# Reading an antibody interface on CcmA, one replacement at a time

A tyrosine on a strand of CcmA, a cell shape determination protein from Eubacteriales, sits where the heavy and light chains of an antibody Fv meet the target. It offers a ring to pack against and a hydroxyl for hydrogen bonding.

Target sequence: MDKKFFQSEKFNDMQNDEIYGYLESSDDLLIRGEINGDVFCRGTVYCSGTITGNIRANQVQLYHSHVTGDITCRKIYTDDVSDVQGFIIAESGSVCCRVGGEITITGTPSLSFNQK

Starting Fv: VH: QVQLVQSGAEVKKPGSSVKVSCKASGGTFSYYGINWVRQAPGQGLEWMGGIFSPYSGPNYAQKFQGRVTITADKSTSTAYMELSSLRSEDTAVYYCARKDDDSDGGSHIMEVWGQGTTVTVSS VL: QSVLTQPPSASGTPGQRVTISCSGSSSDVGPRPINWYQQLPGTAPKLLIYDNDDRPSGVPDRFSGSKSGTSASLAISGLQSEDEADYYCAAFNFLKARVVFGGGIKLTVL

Modelled complex:
Amino acid sequence: MDKKFFQSEKFNDMQNDEIYGYLESSDDLLIRGEINGDVFCRGTVYCSGTITGNIRANQVQLYHSHVTGDITCRKIYTDDVSDVQGFIIAESGSVCCRVGGEITITGTPSLSFNQK
Amino acid sequence: QVQLVQSGAEVKKPGSSVKVSCKASGGTFSYYGINWVRQAPGQGLEWMGGIFSPYSGPNYAQKFQGRVTITADKSTSTAYMELSSLRSEDTAVYYCARKDDDSDGGSHIMEVWGQGTTVTVSS
Amino acid sequence: QSVLTQPPSASGTPGQRVTISCSGSSSDVGPRPINWYQQLPGTAPKLLIYDNDDRPSGVPDRFSGSKSGTSASLAISGLQSEDEADYYCAAFNFLKARVVFGGGIKLTVL
Repeated sequence: MDKKFFQSEKFNDMQNDEIYGYLESSDDLLIRGEINGDVFCRGTVYCSGTITGNIRANQVQLYHSHVTGDITCRKIYTDDVSDVQGFIIAESGSVCCRVGGEITITGTPSLSFNQK
Repeated sequence: QVQLVQSGAEVKKPGSSVKVSCKASGGTFSYYGINWVRQAPGQGLEWMGGIFSPYSGPNYAQKFQGRVTITADKSTSTAYMELSSLRSEDTAVYYCARKDDDSDGGSHIMEVWGQGTTVTVSS
Repeated sequence: QSVLTQPPSASGTPGQRVTISCSGSSSDVGPRPINWYQQLPGTAPKLLIYDNDDRPSGVPDRFSGSKSGTSASLAISGLQSEDEADYYCAAFNFLKARVVFGGGIKLTVL
């Protein structure tokens, strides 16, 4: 695995990279590698990799992914095989995976949850 | 409110190429979030390719890999789709589509559609 | 070919509620929000519902979406003759960075 350090908007698709530091983007992110730090995204984070840190984004979609920190976003969608070790705060979405912390959904009631 | 205006209808011979343009107006141009979709006569929608992030290049449906090229020119707010080695089965209406600038959805959502470009491939 | 399955046709009469389905495997549909497109005859498609149940501005509230497990549904209440169209579900496979359309369903209003 290659190690890379990023600041805002300095990287390409995250397919096989191991990244240290924080990741900041004003546009959508496709994350398929490893991020060792926080992710800040004004758009959608599509993640199928591992994030060792927190996510703050407009929308988060998790597929076969692992997040050690917390997620704060407007919309969240997960599969049933991902996991989030921290808490989730969102306005809406569907959380079908294991979550270590509390899940707080502030919007419309059509929701599903798994207890960890 | 972004509008997408496509180039006019084309008649092409088998083996040639076509390049369809898609010009954005009335909003902020972004070359990511651009999708190209075609529809053969009497058939369903078929996604050809798109650009979903400024951090990755264009992505193509497997069926079109090697024949399709999607590009954009920021200075003219225009996206392009070029399809090479044309066959009669490529006769279709070709659409460009993208996310609206103010939408809370992801870049894959086709909120704004061009009017379509009819490409006819015949000898 | 399509990983999203739609029935080929459906019908209803004015005033009825009609439900149109879209299904796939748990790996294809389960995690992914579903979008719905309407295509009136001779026109470009139009976004009808996105992210399972959100309506863009200008779409009447008689159109609603839902998703449960591996199945998504578009409901049309108070069916009108102008609702006669083709309806497509779609999802984004971000592992492959590809959009997938369902085969489409022709809705006839009798």

All structures and binding outcomes here are computational estimates, and none has been measured. Numbering runs sequentially along each chain, without an antibody numbering scheme.

That tyrosine is target Y46, initially met by heavy H108 and light F92 and F94. Elsewhere, light-chain loops gather around target Y63, and binder aspartates pair with target R74 and K75. Each design makes one replacement in the parent, meaning the best design so far, and is compared with it.

## 1. Light S27W

We look first at light S27W, which is predicted to reduce binding. The parent's serine, in CDR-L1, only grazes target Y63. Tryptophan may be too bulky for this edge of the site, but the design has no reliable pose to confirm that. Serine stays.

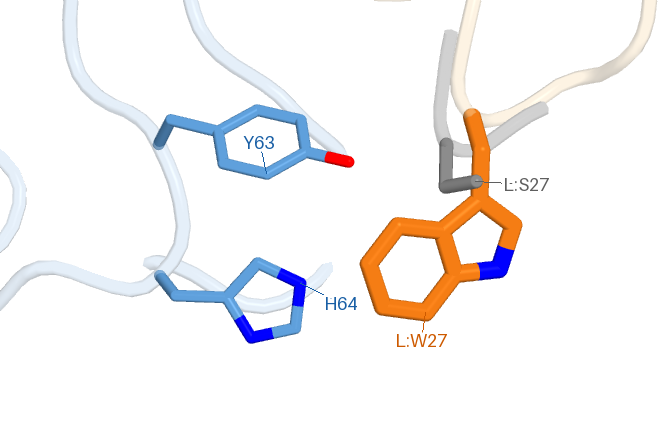
Light S27W beside target Y63 and H64, with the old side chain gray, the new one orange and target residues blue. In every panel, a dashed line is a polar contact in that particular model; only those that persist from model to model count as bonds in the text.

## 2. Light D54T

Light D54T is predicted to be unfavorable for binding. This CDR-L2 aspartate forms a salt bridge with target K75. Threonine's placement is uncertain, but a neutral side chain cannot supply that charge pairing, which probably explains the loss. The parent is unchanged.

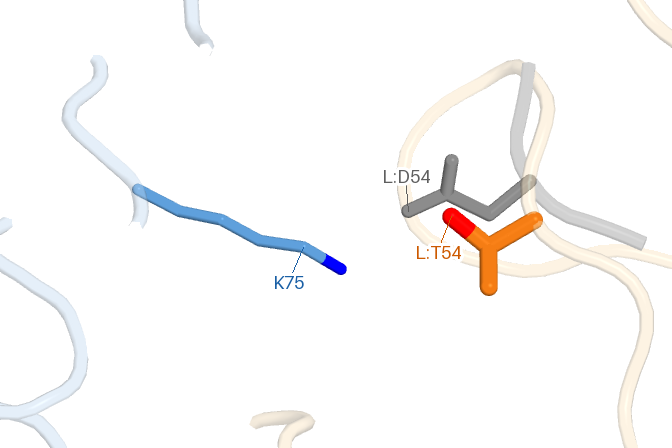
Light D54T beside target K75.

## 3. Light L95W

Within the binder, light L95W greatly decreases predicted affinity. The CDR-L3 leucine rests against target Y63 while its backbone hydrogen-bonds to target R32. No dependable pose emerges for tryptophan, whose large rings might displace the loop and disturb both contacts. Leucine is retained.

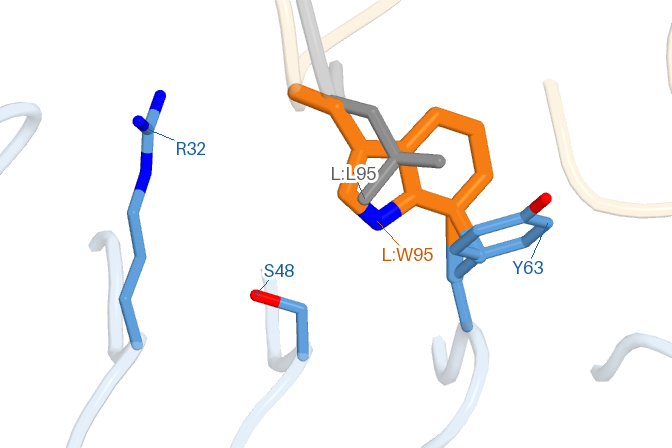
Light L95W with target R32, S48 and Y63.

## 4. Light D51F

Next is light D51F, and the prediction is weaker binding. The CDR-L2 aspartate makes a salt bridge with target K75 and a backbone hydrogen bond to target Y77. Phenylalanine's contacts are unresolved, but it removes the charge and plausibly suits this polar patch poorly. Aspartate stays.

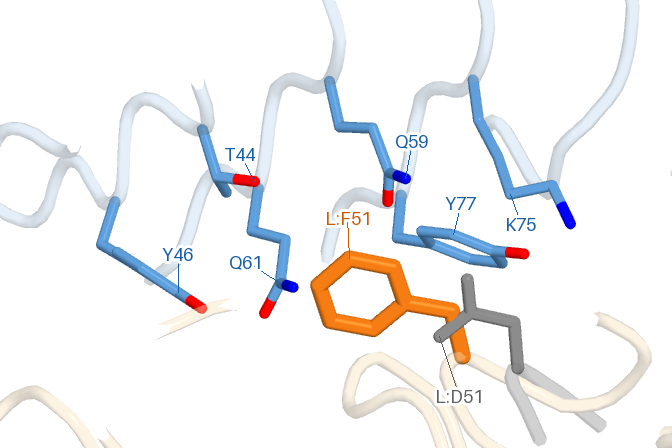
Light D51F with target residues including Q59, K75 and Y77.

## 5. Light N52I

Light N52I is computed to be unfavorable for binding, so it is dropped. The asparagine, also in CDR-L2, merely brushes target Y77, and the isoleucine design cannot be placed with confidence. The contacts do not explain this loss.

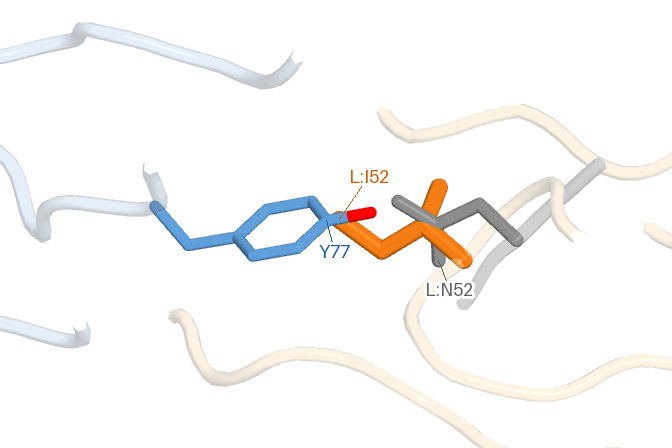
Light N52I beside target Y77.

## 6. Light L95F

The light L95F replacement sharply lowers predicted affinity. Leucine's packing with target Y63 and backbone bond to target R32 are again at stake, and again the new pose is uncertain. Since phenylalanine and tryptophan both fare badly, the position seems to accommodate a branched aliphatic side chain better than a rigid ring. Leucine stays.

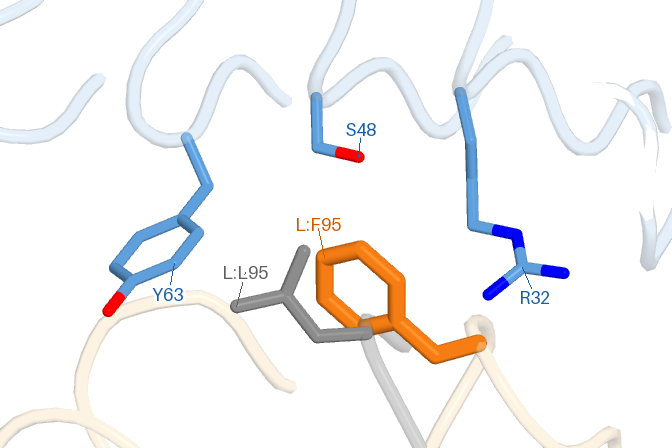
Light L95F with target R32, S48 and Y63.

## 7. Light R32M

Turning to light R32M, the prediction is enhanced binding. Both arginine and methionine lie against target Y63 from CDR-L1. Elsewhere, light D51 gains packing with target Y77, and heavy Y55 loses touch with target E9.

These shifts offer no clear explanation. One possibility is that methionine keeps the packing without the cost of partly burying a charge. This design becomes the parent.

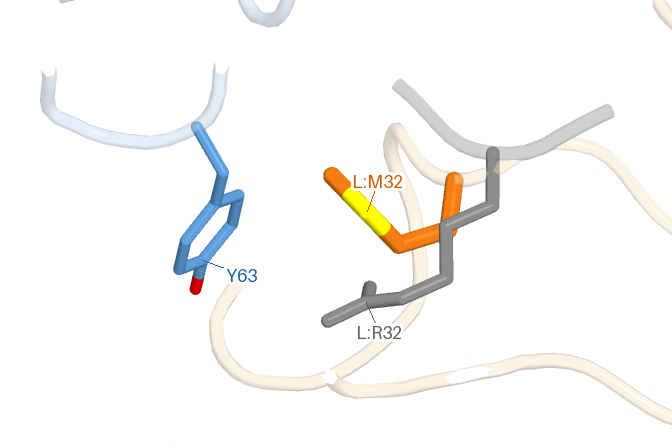
Light R32M beside target Y63.

## 8. Light D28L

Light D28L is expected to be unfavorable for binding and is not kept. This CDR-L1 aspartate has only a glancing contact with target Y63, and leucine yields no trustworthy pose. So faint a contact leaves the cause open.

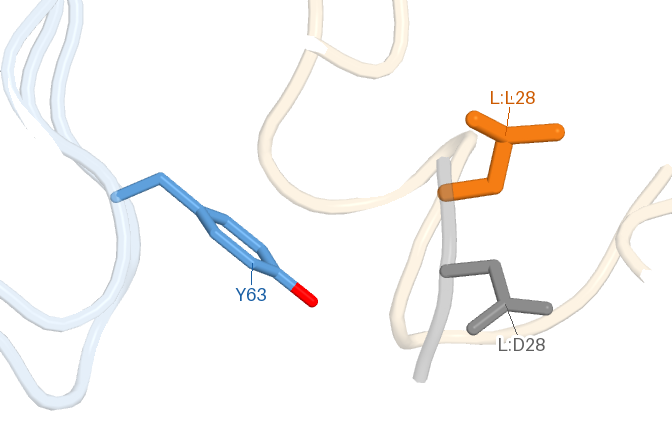
Light D28L beside target Y63.

## 9. Heavy D104Y

In the heavy chain, D104Y decreases modelled affinity. The CDR-H3 aspartate forms a salt bridge with target R74 and a backbone hydrogen bond to target N58. Where tyrosine would sit is unclear, but losing a negative charge beside an arginine is a likely cost. The parent keeps aspartate.

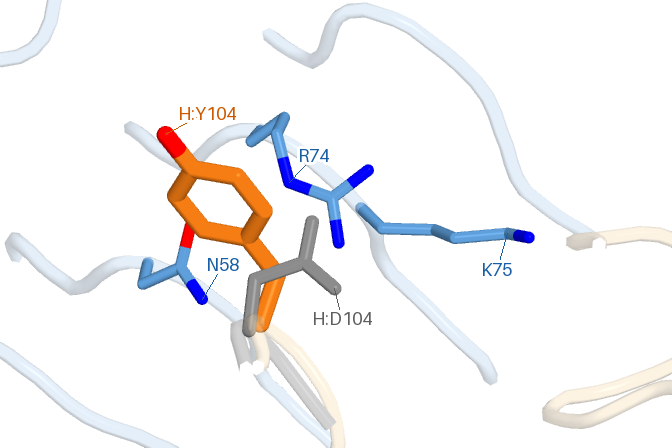
Heavy D104Y with target N58, R74 and K75.

## 10. Light P31Y

For light P31Y, the predicted call is much stronger binding. Proline in CDR-L1 touches target Y63 and D79. Tyrosine gives up the Y63 contact, packs against target D79, D80 and C96, and hydrogen-bonds to D80.

Its longer reach and polar tip appear to suit these target loops. The gain comes despite the loss of heavy S107's backbone bond to target Y46 and light D51's packing with target Y77. The new parent carries light R32M and P31Y.

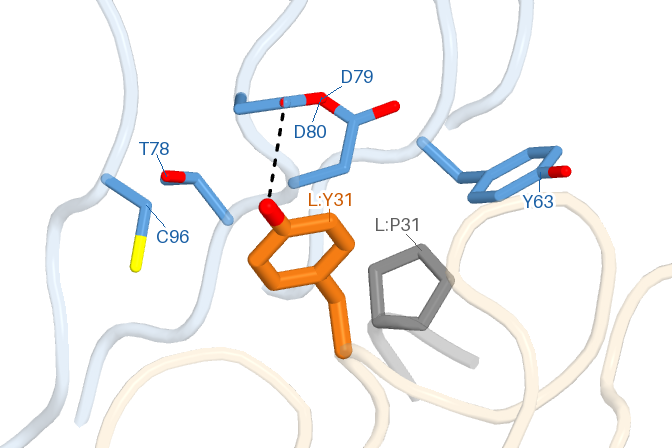
Light P31Y with target Y63, T78, D79, D80 and C96.

## 11. Light F94R

Light F94R is predicted to be strongly unfavorable for binding. The CDR-L3 phenylalanine nestles against target Y46, C47 and Y63, with a backbone hydrogen bond to target R32. The arginine design has no reliable pose. A long, charged side chain is presumably a poor substitute for a ring among these tyrosines. Phenylalanine stays.

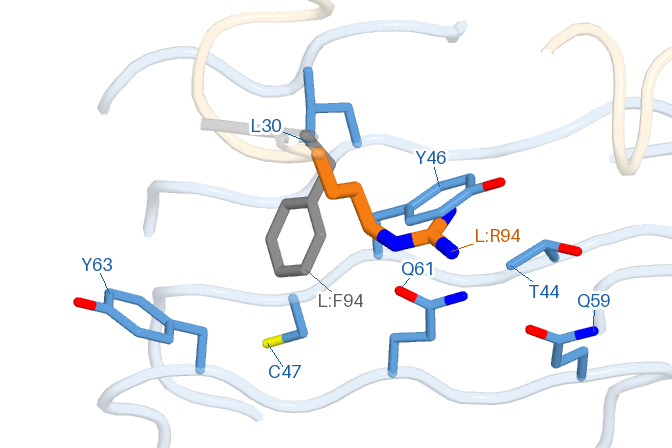
Light F94R laid onto the parent's pose, with target residues including Y46, C47 and Y63.

## 12. Light D53S

Within the binder, light D53S leaves predicted affinity about the same. Neither residue holds a steady target contact in this comparison. That may be why this CDR-L2 charge is dispensable, unlike those of light D51 and D54, which pair with target K75. The parent is unchanged.

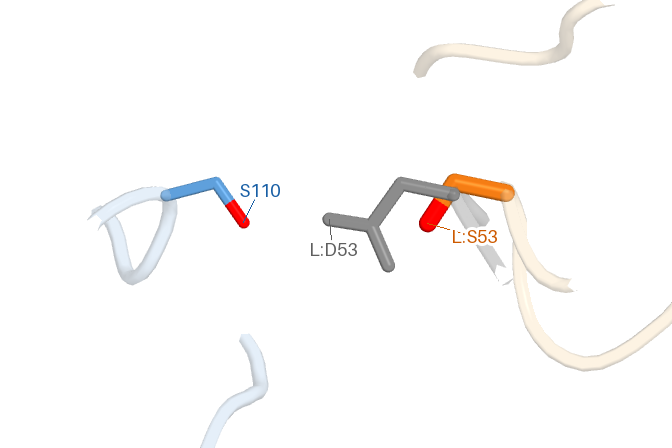
Light D53S beside target S110.

## 13. Heavy S56I

Now consider heavy S56I, which is predicted to enhance binding. The CDR-H2 serine has no persistent target contact, whereas isoleucine packs against target D28, L29, L30 and Y46. Its branched hydrocarbon probably helps by covering this largely nonpolar patch.

Nearby, heavy S53 gains packing with target D28 and a hydrogen bond to its backbone. At target Y63, light D28 gains packing while light S27 loses a backbone hydrogen bond. Heavy S56I joins both light-chain replacements in the parent.

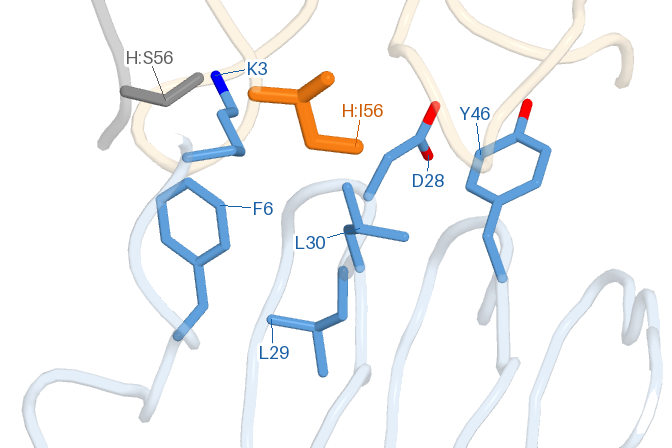
Heavy S56I, with the old binder laid onto the new pose, near target residues including D28, L29, L30 and Y46.

## 14. Light A97I

Light A97I is computed to be roughly neutral for binding. Alanine in CDR-L3 makes no steady contact, while isoleucine reaches target L30. However, heavy I56 loses target L29, light M32 trades target Q61 for Y63, and light D28 swaps packing for a backbone bond at target Y63. The gains and losses may cancel, and alanine stays.

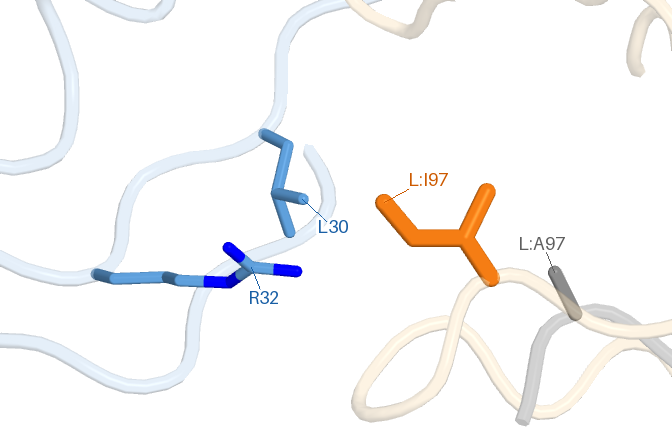
Light A97I with target L30 and R32.

## 15. Heavy S107N

The heavy S107N replacement does not appreciably alter predicted affinity. The CDR-H3 serine hydrogen-bonds to target D28 through both backbone and side chain, whereas asparagine hardly touches it. The contacts do not explain why losing those bonds costs so little. Serine is retained.

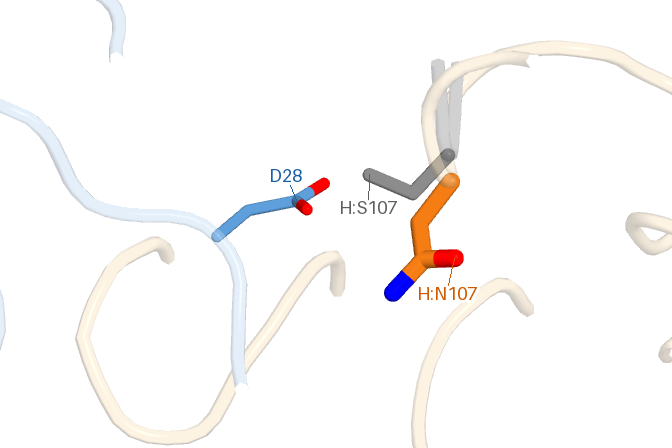
Heavy S107N beside target D28.

## 16. Light F94H

With light F94H, the prediction is essentially unchanged binding. Histidine keeps phenylalanine's packing with target Y46, Q61 and Y63, loses L30, C47 and S48, and adds a hydrogen bond to Q61. Among other shifts, heavy S107 and H108 gain contacts with target Y46, while heavy D104 loses packing with target R74.

Compared with arginine, histidine suggests that a flat ring matters here, with polar bonding perhaps offsetting its smaller size. The parent keeps phenylalanine.

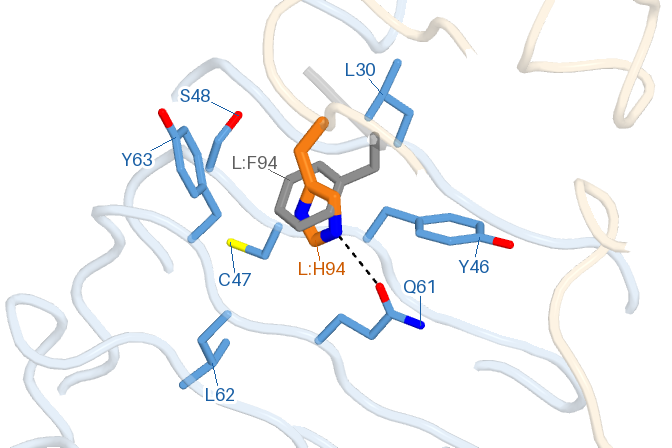
Light F94H with target residues including Y46, Q61 and Y63.

## The best design and what CcmA asks of a binder

Design 13 ranks best overall. It combines light R32M, light P31Y and heavy S56I, and its confidently modelled interface is predicted to bind far better than the starting one.

Final Fv: VH: QVQLVQSGAEVKKPGSSVKVSCKASGGTFSYYGINWVRQAPGQGLEWMGGIFSPYIGPNYAQKFQGRVTITADKSTSTAYMELSSLRSEDTAVYYCARKDDDSDGGSHIMEVWGQGTTVTVSS VL: QSVLTQPPSASGTPGQRVTISCSGSSSDVGYMPINWYQQLPGTAPKLLIYDNDDRPSGVPDRFSGSKSGTSASLAISGLQSEDEADYYCAAFNFLKARVVFGGGIKLTVL

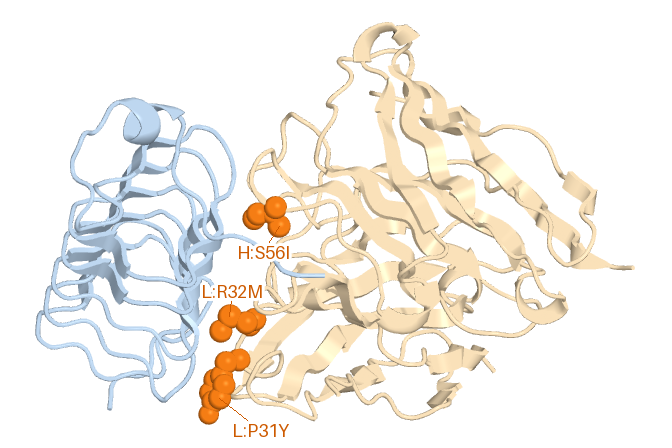
The whole final complex, with the target pale blue, the binder pale orange and side chains that differ from the start as orange spheres.

At the center of the site, the predictions favor a ring at light 94, phenylalanine or histidine, against target Y46 and Y63. Beside it they favor leucine at light 95. Light F92 and heavy H108 also engage target Y46, though neither is varied here.

Around that center, they favor tyrosine at light 31 reaching target D79, D80 and C96, methionine over arginine at light 32, and isoleucine at heavy 56 against target L29, L30 and Y46. The basic patch of target R74 and K75 is best served by keeping the aspartates at heavy 104, light 51 and light 54.

The predictions argue most strongly against aromatic bulk at light 95 and arginine at light 94. They also disfavor removing the salt-bridging aspartates, or putting hydrophobic residues in place of light S27, D28 and N52. Light 53, light 97 and heavy 107 tolerate the replacements tried, with no clear gain in predicted binding.